# Designing an antibody against a Chloroflexota response regulator

The target is a response regulator from Chloroflexota, possibly just one domain of it. The site spans helices, strands and loops, with hydrophobic side chains lying among charged ones.

Target sequence: MADAIMIVDDDRDFRTTLHEISQDEGWGVVSTEDGYQAIQLASMSPFDLVFMDIRMPGIDGVETFLKIKETLPECMVVMMTGHADQSLIKKALREGAITCLRKPVSIEQVLEIASKALPQR

Starting antibody Fv: VH: EVQLQQSGPELVRPGASMKISCKASGYSLFFQYSNWVKQSHGKNLEWIGLIHFRAGLKSYNQKFKGKATLTVDKSSSTAYMELLSLTSEDSAVYYCARFWQIVFFDDPDQYWGQGTTLTVSS VL: QAVVTQESALTTSPGETVTLTCRSSTGAVTDGNPVNWVQEKPDHLFTGLIGGTSKRFPGVPARFSGSLIGDKAALTITGAQTEDEAIYFCALAPVLHPVFGGGTKLTVL

Here is the predicted structure of the unmutated complex.
Amino acid sequence: MADAIMIVDDDRDFRTTLHEISQDEGWGVVSTEDGYQAIQLASMSPFDLVFMDIRMPGIDGVETFLKIKETLPECMVVMMTGHADQSLIKKALREGAITCLRKPVSIEQVLEIASKALPQR
Amino acid sequence: EVQLQQSGPELVRPGASMKISCKASGYSLFFQYSNWVKQSHGKNLEWIGLIHFRAGLKSYNQKFKGKATLTVDKSSSTAYMELLSLTSEDSAVYYCARFWQIVFFDDPDQYWGQGTTLTVSS
Amino acid sequence: QAVVTQESALTTSPGETVTLTCRSSTGAVTDGNPVNWVQEKPDHLFTGLIGGTSKRFPGVPARFSGSLIGDKAALTITGAQTEDEAIYFCALAPVLHPVFGGGTKLTVL
Repeated sequence: MADAIMIVDDDRDFRTTLHEISQDEGWGVVSTEDGYQAIQLASMSPFDLVFMDIRMPGIDGVETFLKIKETLPECMVVMMTGHADQSLIKKALREGAITCLRKPVSIEQVLEIASKALPQR
Repeated sequence: EVQLQQSGPELVRPGASMKISCKASGYSLFFQYSNWVKQSHGKNLEWIGLIHFRAGLKSYNQKFKGKATLTVDKSSSTAYMELLSLTSEDSAVYYCARFWQIVFFDDPDQYWGQGTTLTVSS
Repeated sequence: QAVVTQESALTTSPGETVTLTCRSSTGAVTDGNPVNWVQEKPDHLFTGLIGGTSKRFPGVPARFSGSLIGDKAALTITGAQTEDEAIYFCALAPVLHPVFGGGTKLTVL
């Protein structure tokens, strides 16, 4: 199967743990800490699901989401945040993000969403 | 306060298609998913799917793919569900709802339409 | 896919405390997979009660509370009233493709 999940978060331990668990589940996973790289990756591979940190250095997660949506309009996006930035959260939801999760995001939450968003394999 | 007004009850023949409407007042569909739920035998609830009014993103319960089609009309603040190739098993009450909000905001709401009874006669 | 199990029926009296439970076939209900509770009254009147396992929606009377008890989610009605006679559904995994329980018919006599 092609890569199905992209993780955009600057927390290396979270990315590594989710990457390993997702591979054990048989899902294709790509991760990055950089919103610009996330946009580039989305132009090269069809992802079904993105977990996106809302605040990142440079381009924020909402701007990143909007750019990804231009190339992957059917991609499901889940925002993640540790801050109560209501304006960014509202904008993400208005533009089609499925939900916004409070960090720290548990591995159980990620696996539950992925199992429902992805085709069985 | 948000209100969801659904179209009235329908009696249809097997093999037909029909479309249920759900008009929203008192809230903006631009921030919300419209959900659809089937209630069989006056009790059992099954989620059918959801549609994002502004972005057009849809997601369906696998059981209802090919049976249900979700659309929206932003100009009338109305969501639609079309049911295809009706059989007696489709006889049920159908609801639109706004629920299952993000867990981060402290101001989640949950609203249900009044239901639309569908009877598929032989 | 998960199967969500609820008591089919419970009977209580005005003023009593009653607890309804919600169990998942896939394991214990935890904070990582929150549960919503909804009430159905005659003529298909659905009213949301609890989201995120324990948070009352606006306008819901304080006698309704949600919690985790052991490996289940629970809806507790403290001081039940006759108007609480209804069917109560829990819904597991409310973000995408929620799974509803079979509903508990509460009778208040």

All structures and binding effects here come from computation, not measurement. H: and L: mark the antibody's heavy and light chains, each numbered sequentially; unprefixed residues belong to the target. Each candidate is made from the running best, initially the starting design, and compared with it.

## CDR-H1, CDR-H2 and the light-chain loops

What happens with H:F30L + L:L96V?

Prediction: computed binding goes down sharply. H:Phe30 only grazes Leu93, while L:Leu96 rests against Met76, Lys116 and Ala117. Valine may be too short for that patch, but the candidate has no reliable pose, and either replacement could be responsible.

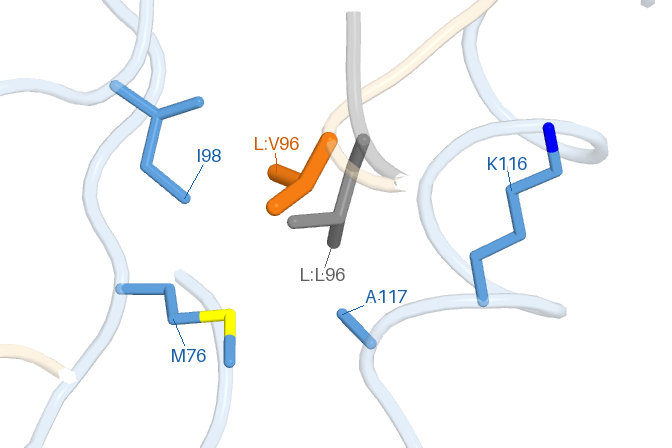
L:L96V near Met76, Lys116 and Ala117, with the old side chain gray, the new one orange and target residues blue. Dashes in these pictures mark polar contacts in a single prediction; only those that persist from model to model count as bonds in the text.

How does H:Y33G fare?

Prediction: it is expected to hurt greatly. H:Tyr33 hydrogen-bonds to the Gly96 backbone and lies against Ile98. Glycine has no side chain for either job, which plausibly explains why the complex becomes uncertain.

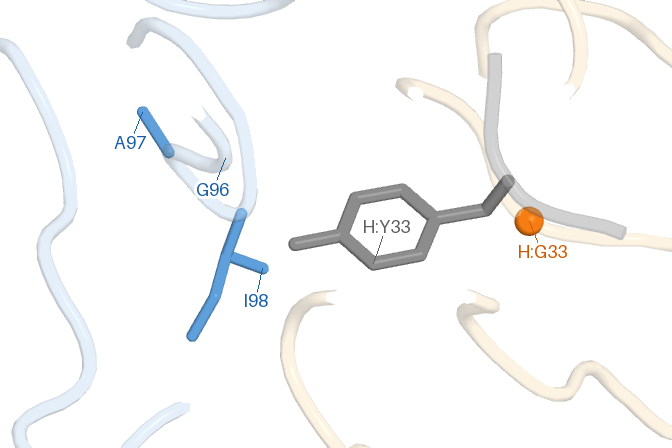
H:Y33G beside Gly96, Ala97 and Ile98.

What about H:S59G + L:L96A?

Prediction: predicted affinity decreases steeply, with no trustworthy pose. H:Ser59 only brushes Met76, whereas alanine removes most of L:Leu96's hydrophobic surface. That loss is a likely cause, although glycine could also loosen CDR-H2.

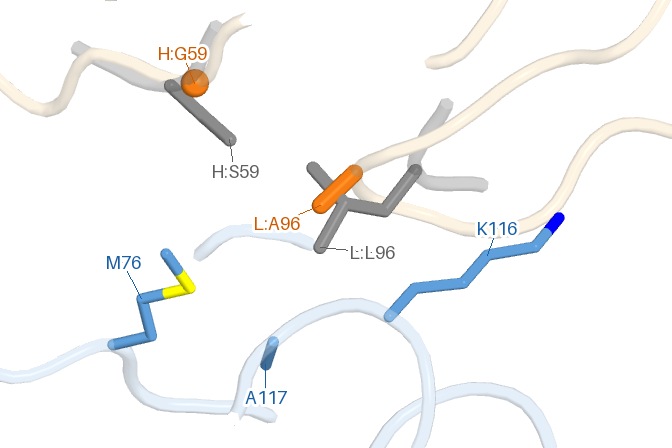
L:L96A + H:S59G near Met76, Lys116 and Ala117.

How does H:F30L + H:H52T compare?

Prediction: it is far inferior by the score. H:His52 hydrogen-bonds to the Leu93 backbone and contacts Arg94 and Gly96. Threonine may not reach them, but the pose is unresolved and H:F30L could share the blame.

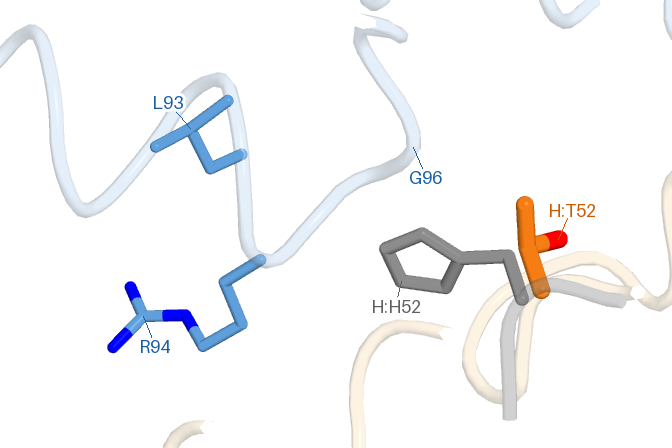
H:H52T beside Leu93, Arg94 and Gly96.

What follows from H:F31Y + H:S59A?

Prediction: computed binding drops a long way, leaving no dependable pose. The replacements add one hydroxyl and remove another. Since H:Phe31 has no steady target contact and H:Ser59 hardly any, the contacts do not explain this.

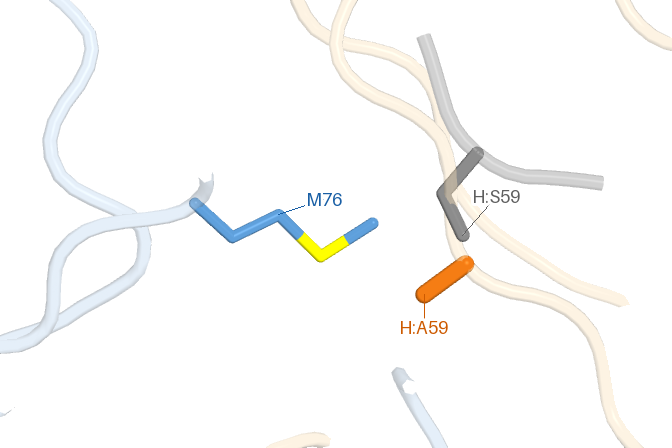
H:S59A near Met76.

And H:S59F alone?

Prediction: it is expected to hurt badly. A bulky ring replaces the small serine near Met76. Crowding is conceivable, but the binding geometry is uncertain, and size cannot explain the glycine and alanine candidates.

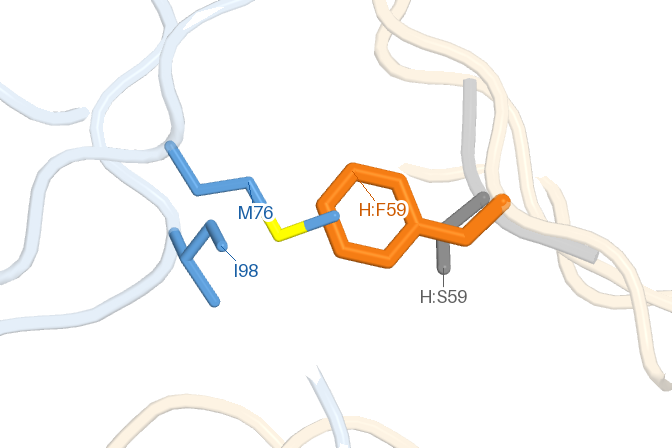
H:S59F near Met76 and Ile98.

What does L:T30N + L:L96I do?

Prediction: predicted affinity decreases. L:Thr30 only skims Glu108. Isoleucine keeps L:Leu96's size but branches closer to the backbone, perhaps fitting the Met76 patch less well. With paired replacements and no firm pose, that remains a guess.

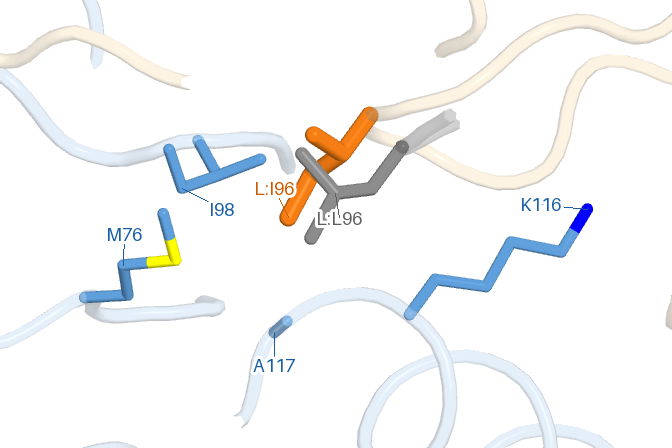
L:L96I near Met76, Lys116 and Ala117.

## The CDR3 loops and their surroundings

What is the effect of H:I102V?

Prediction: computed binding goes up. H:Ile102 contacts Ile89 and Leu93; valine keeps Leu93 and exchanges Ile89 for Cys100. One carbon smaller and still hydrophobic, it may settle more comfortably here. This candidate becomes the running best.

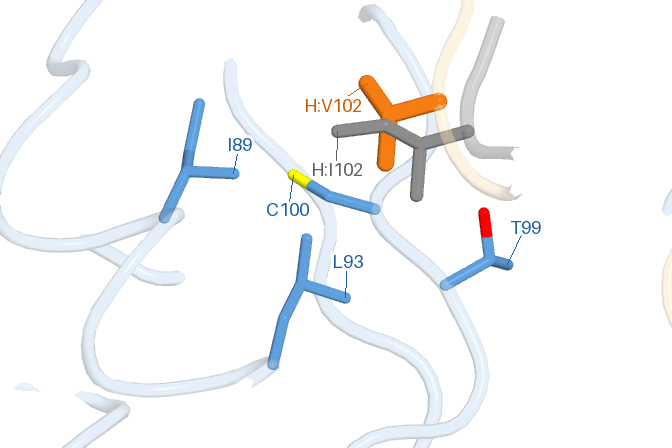
H:I102V among Ile89, Leu93 and Cys100.

Where does L:V95L lead?

Prediction: it is inferior by the score. L:Val95 sits against Ile98 and Thr99, but leucine retains only a faint touch on Thr99. H:Leu57 gains Met76 and L:Leu96 gains Ile98, while H:His52 loses Arg94. The longer side chain seems to fit poorly in this pose, and valine stays.

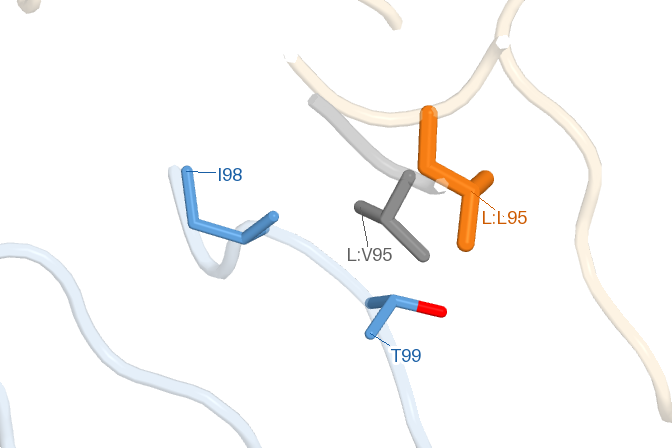
L:V95L beside Ile98 and Thr99.

How about H:F30V + L:L96R?

Prediction: predicted affinity falls heavily, and the antibody cannot be placed reliably. In the running best, H:Phe30 covers Lys90 and Leu93, which valine may struggle to do. Arginine would also bring positive charge close to Lys116. Either could contribute.

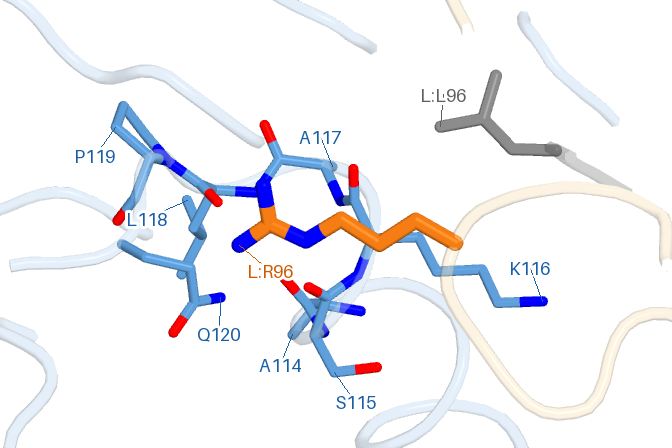
L:L96R near Lys116, Ala117 and neighbouring target residues.

## The heavy-chain loops near Lys90 and Arg94

What does H:K58T bring?

Prediction: it is expected to hurt severely, and no clear pose emerges. H:Lys58 has no steady contact with the target, so the contacts offer no explanation. An indirect effect on CDR-H2's shape is possible.

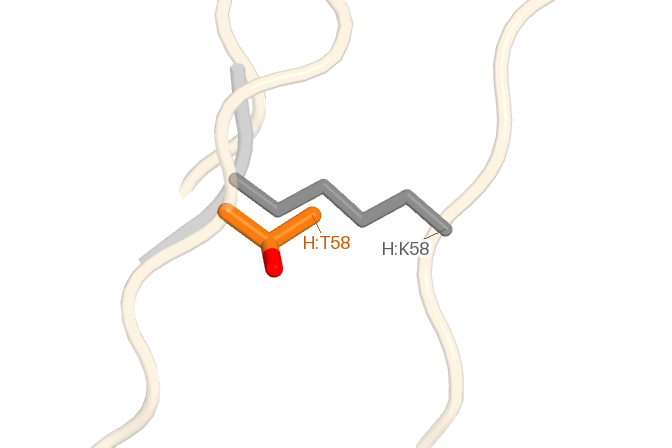
H:K58T, with no target residue close enough to draw.

What happens with H:L29F + H:D106N?

Prediction: computed binding goes far down. H:Leu29 leans on Lys90, where phenylalanine may be too bulky. H:Asp106 makes no steady contact, though asparagine removes its negative charge. The doubtful pose cannot distinguish these possibilities.

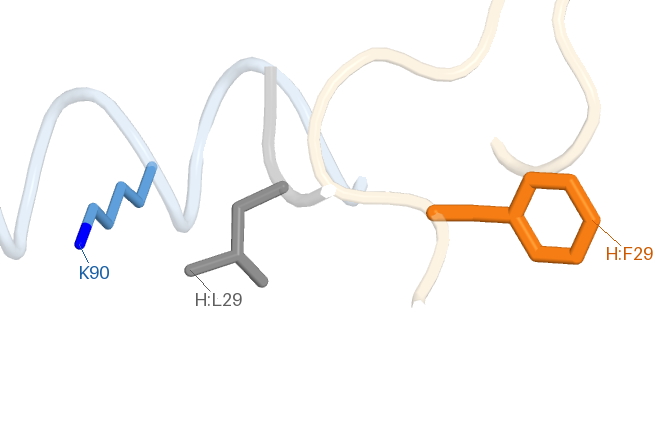
H:L29F beside Lys90.

How does H:R54W + H:L57K do?

Prediction: it is much inferior by the score, with an uncertain pose. H:Arg54 forms a salt bridge with Glu95 while lying against the like-charged Arg94; H:Leu57 contacts Glu74. Tryptophan cannot keep the bridge, a possible cause, but the lysine's effect is unknown.

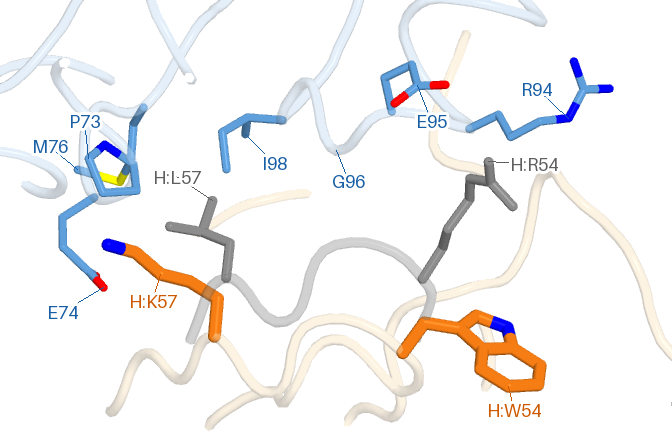
H:L57K + H:R54W near Glu74, Arg94 and Glu95.

And H:R54H by itself?

Prediction: predicted affinity decreases. The shorter, mostly neutral histidine loses the Glu95 salt bridge and scarcely reaches Arg94, which H:His52 also stops contacting. Arginine's interactions apparently outweigh any repulsion from Arg94.

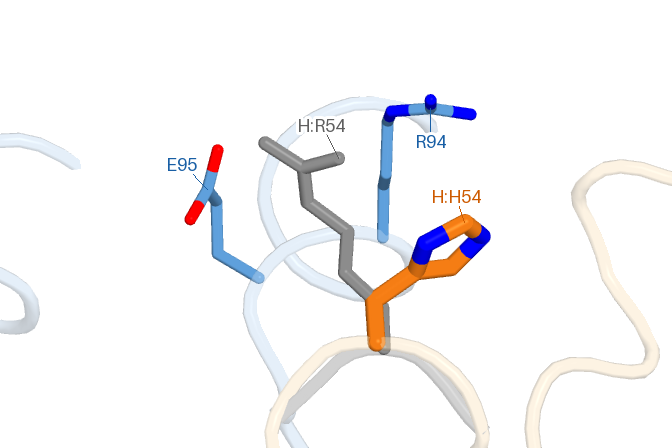
H:R54H beside Arg94 and Glu95.

## Around Thr99 and Ile89

What comes of H:L29S + L:V95L?

Prediction: computed binding goes up. The pose shifts: H:Ser29 gives up leucine's Lys90 contact and grazes Arg94, while L:Leu95 meets Thr99 and Ile113 instead of Ile98 and Thr99. H:Tyr33 moves its hydrogen bond from the Gly96 backbone to that of Ile98, which H:His52 now also contacts. H:Phe30 trades Leu93 for Arg94, and H:Gln32 loses Arg94.

Because L:V95L alone is expected to hurt, the small serine may permit an arrangement that suits leucine. H:L29S is not tested alone. Both replacements enter the running best.

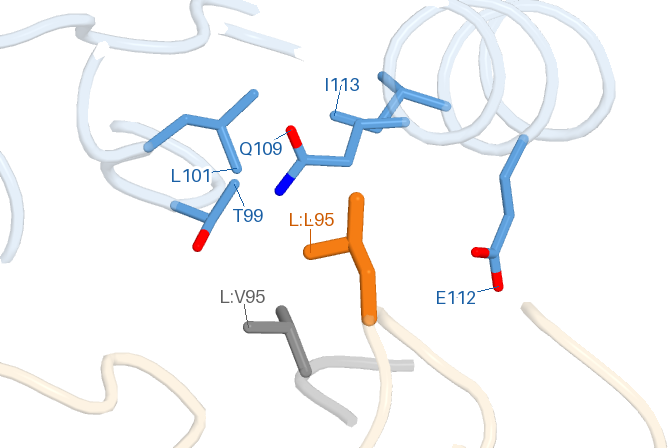
L:V95L near Thr99, Leu101 and Ile113, with the old binder laid onto the new pose.

What about L:L95K?

Prediction: it is expected to hurt a great deal. L:Leu95 nestles against Thr99 and Ile113, a largely nonpolar spot where burying lysine's charge is probably costly. No credible pose is available to confirm this.

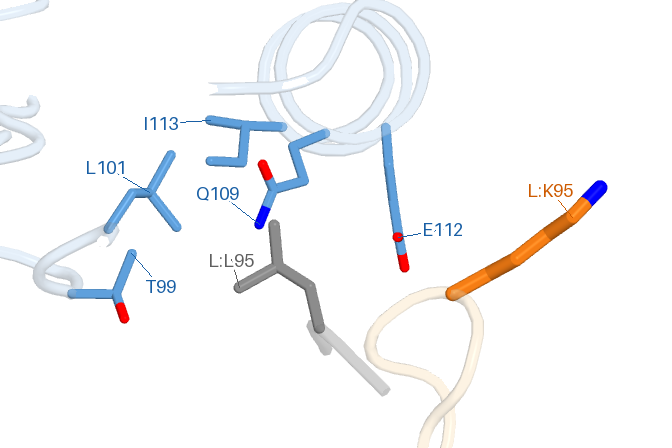
L:L95K near Thr99, Leu101 and Ile113.

What does H:F105L do?

Prediction: predicted affinity increases. Leucine keeps phenylalanine's contacts with Ile89 and Lys90, and H:Asp106 gains a salt bridge with Lys90. The smaller side chain may let those charges approach while preserving hydrophobic contact. This replacement joins the running best.

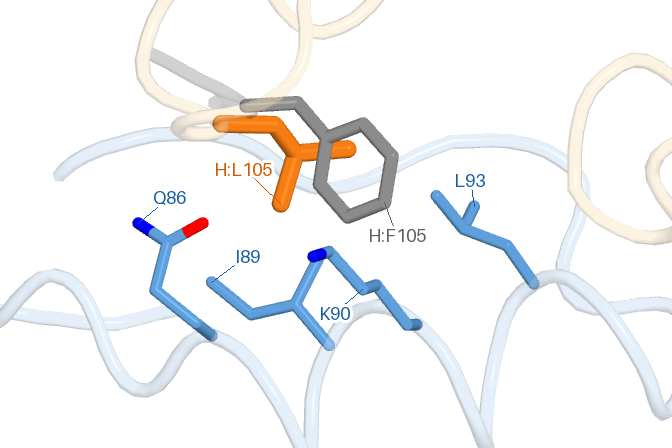
H:F105L among Gln86, Ile89, Lys90 and Leu93.

## The whole interface

The overall best carries H:L29S + H:I102V + H:F105L + L:V95L. It is far superior to the start in predicted binding, and its interface is modelled with confidence.

Final sequence: VH: EVQLQQSGPELVRPGASMKISCKASGYSSFFQYSNWVKQSHGKNLEWIGLIHFRAGLKSYNQKFKGKATLTVDKSSSTAYMELLSLTSEDSAVYYCARFWQVVFLDDPDQYWGQGTTLTVSS VL: QAVVTQESALTTSPGETVTLTCRSSTGAVTDGNPVNWVQEKPDHLFTGLIGGTSKRFPGVPARFSGSLIGDKAALTITGAQTEDEAIYFCALAPLLHPVFGGGTKLTVL

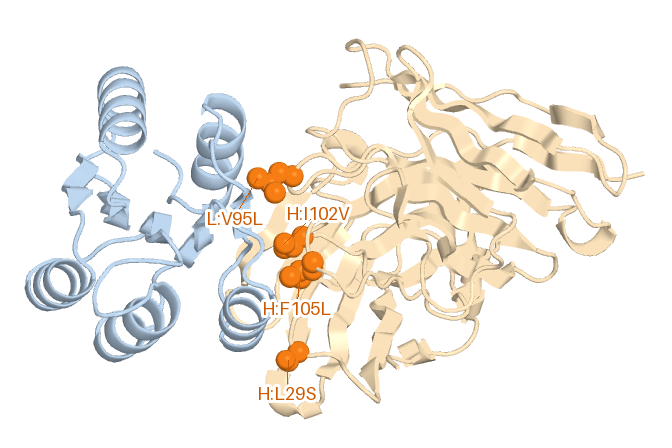
The final complex, with the target pale blue, the binder pale orange and side chains that differ from the start as orange spheres.

## What this target wants

Around Ile89 and Leu93, the predictions favor modest hydrophobic side chains: H:Val102 and H:Leu105. Between them, H:Phe104, never varied, spreads over Thr81, Ile89, Cys100, Leu101 and Arg102. The acidic H:Asp106 and H:Asp107 pair with Lys90.

Along the target's backbone from Arg94 to Ile98, they favor hydrogen-bonding side chains with reach. In the final model, H:Tyr33 bonds to Ile98, H:His52 to Ala97, and H:Arg54 to Arg94 and Glu95, its earlier salt bridge gone.

Near Leu101 and Ile113, they favor hydrophobic L:Leu95, but only alongside small H:Ser29. Lys116 is met by H:Leu57, L:Leu96 and a hydrogen bond from H:Ser59.

The predictions argue against stripping H:Tyr33, shortening H:Arg54, putting lysine in place of L:Leu95, or enlarging H:Ser59. Keeping H:Phe30, H:His52 and L:Leu96 is prudent, although each changes only in paired replacements. Even a residue without steady contact, such as H:Lys58, cannot be assumed free to change.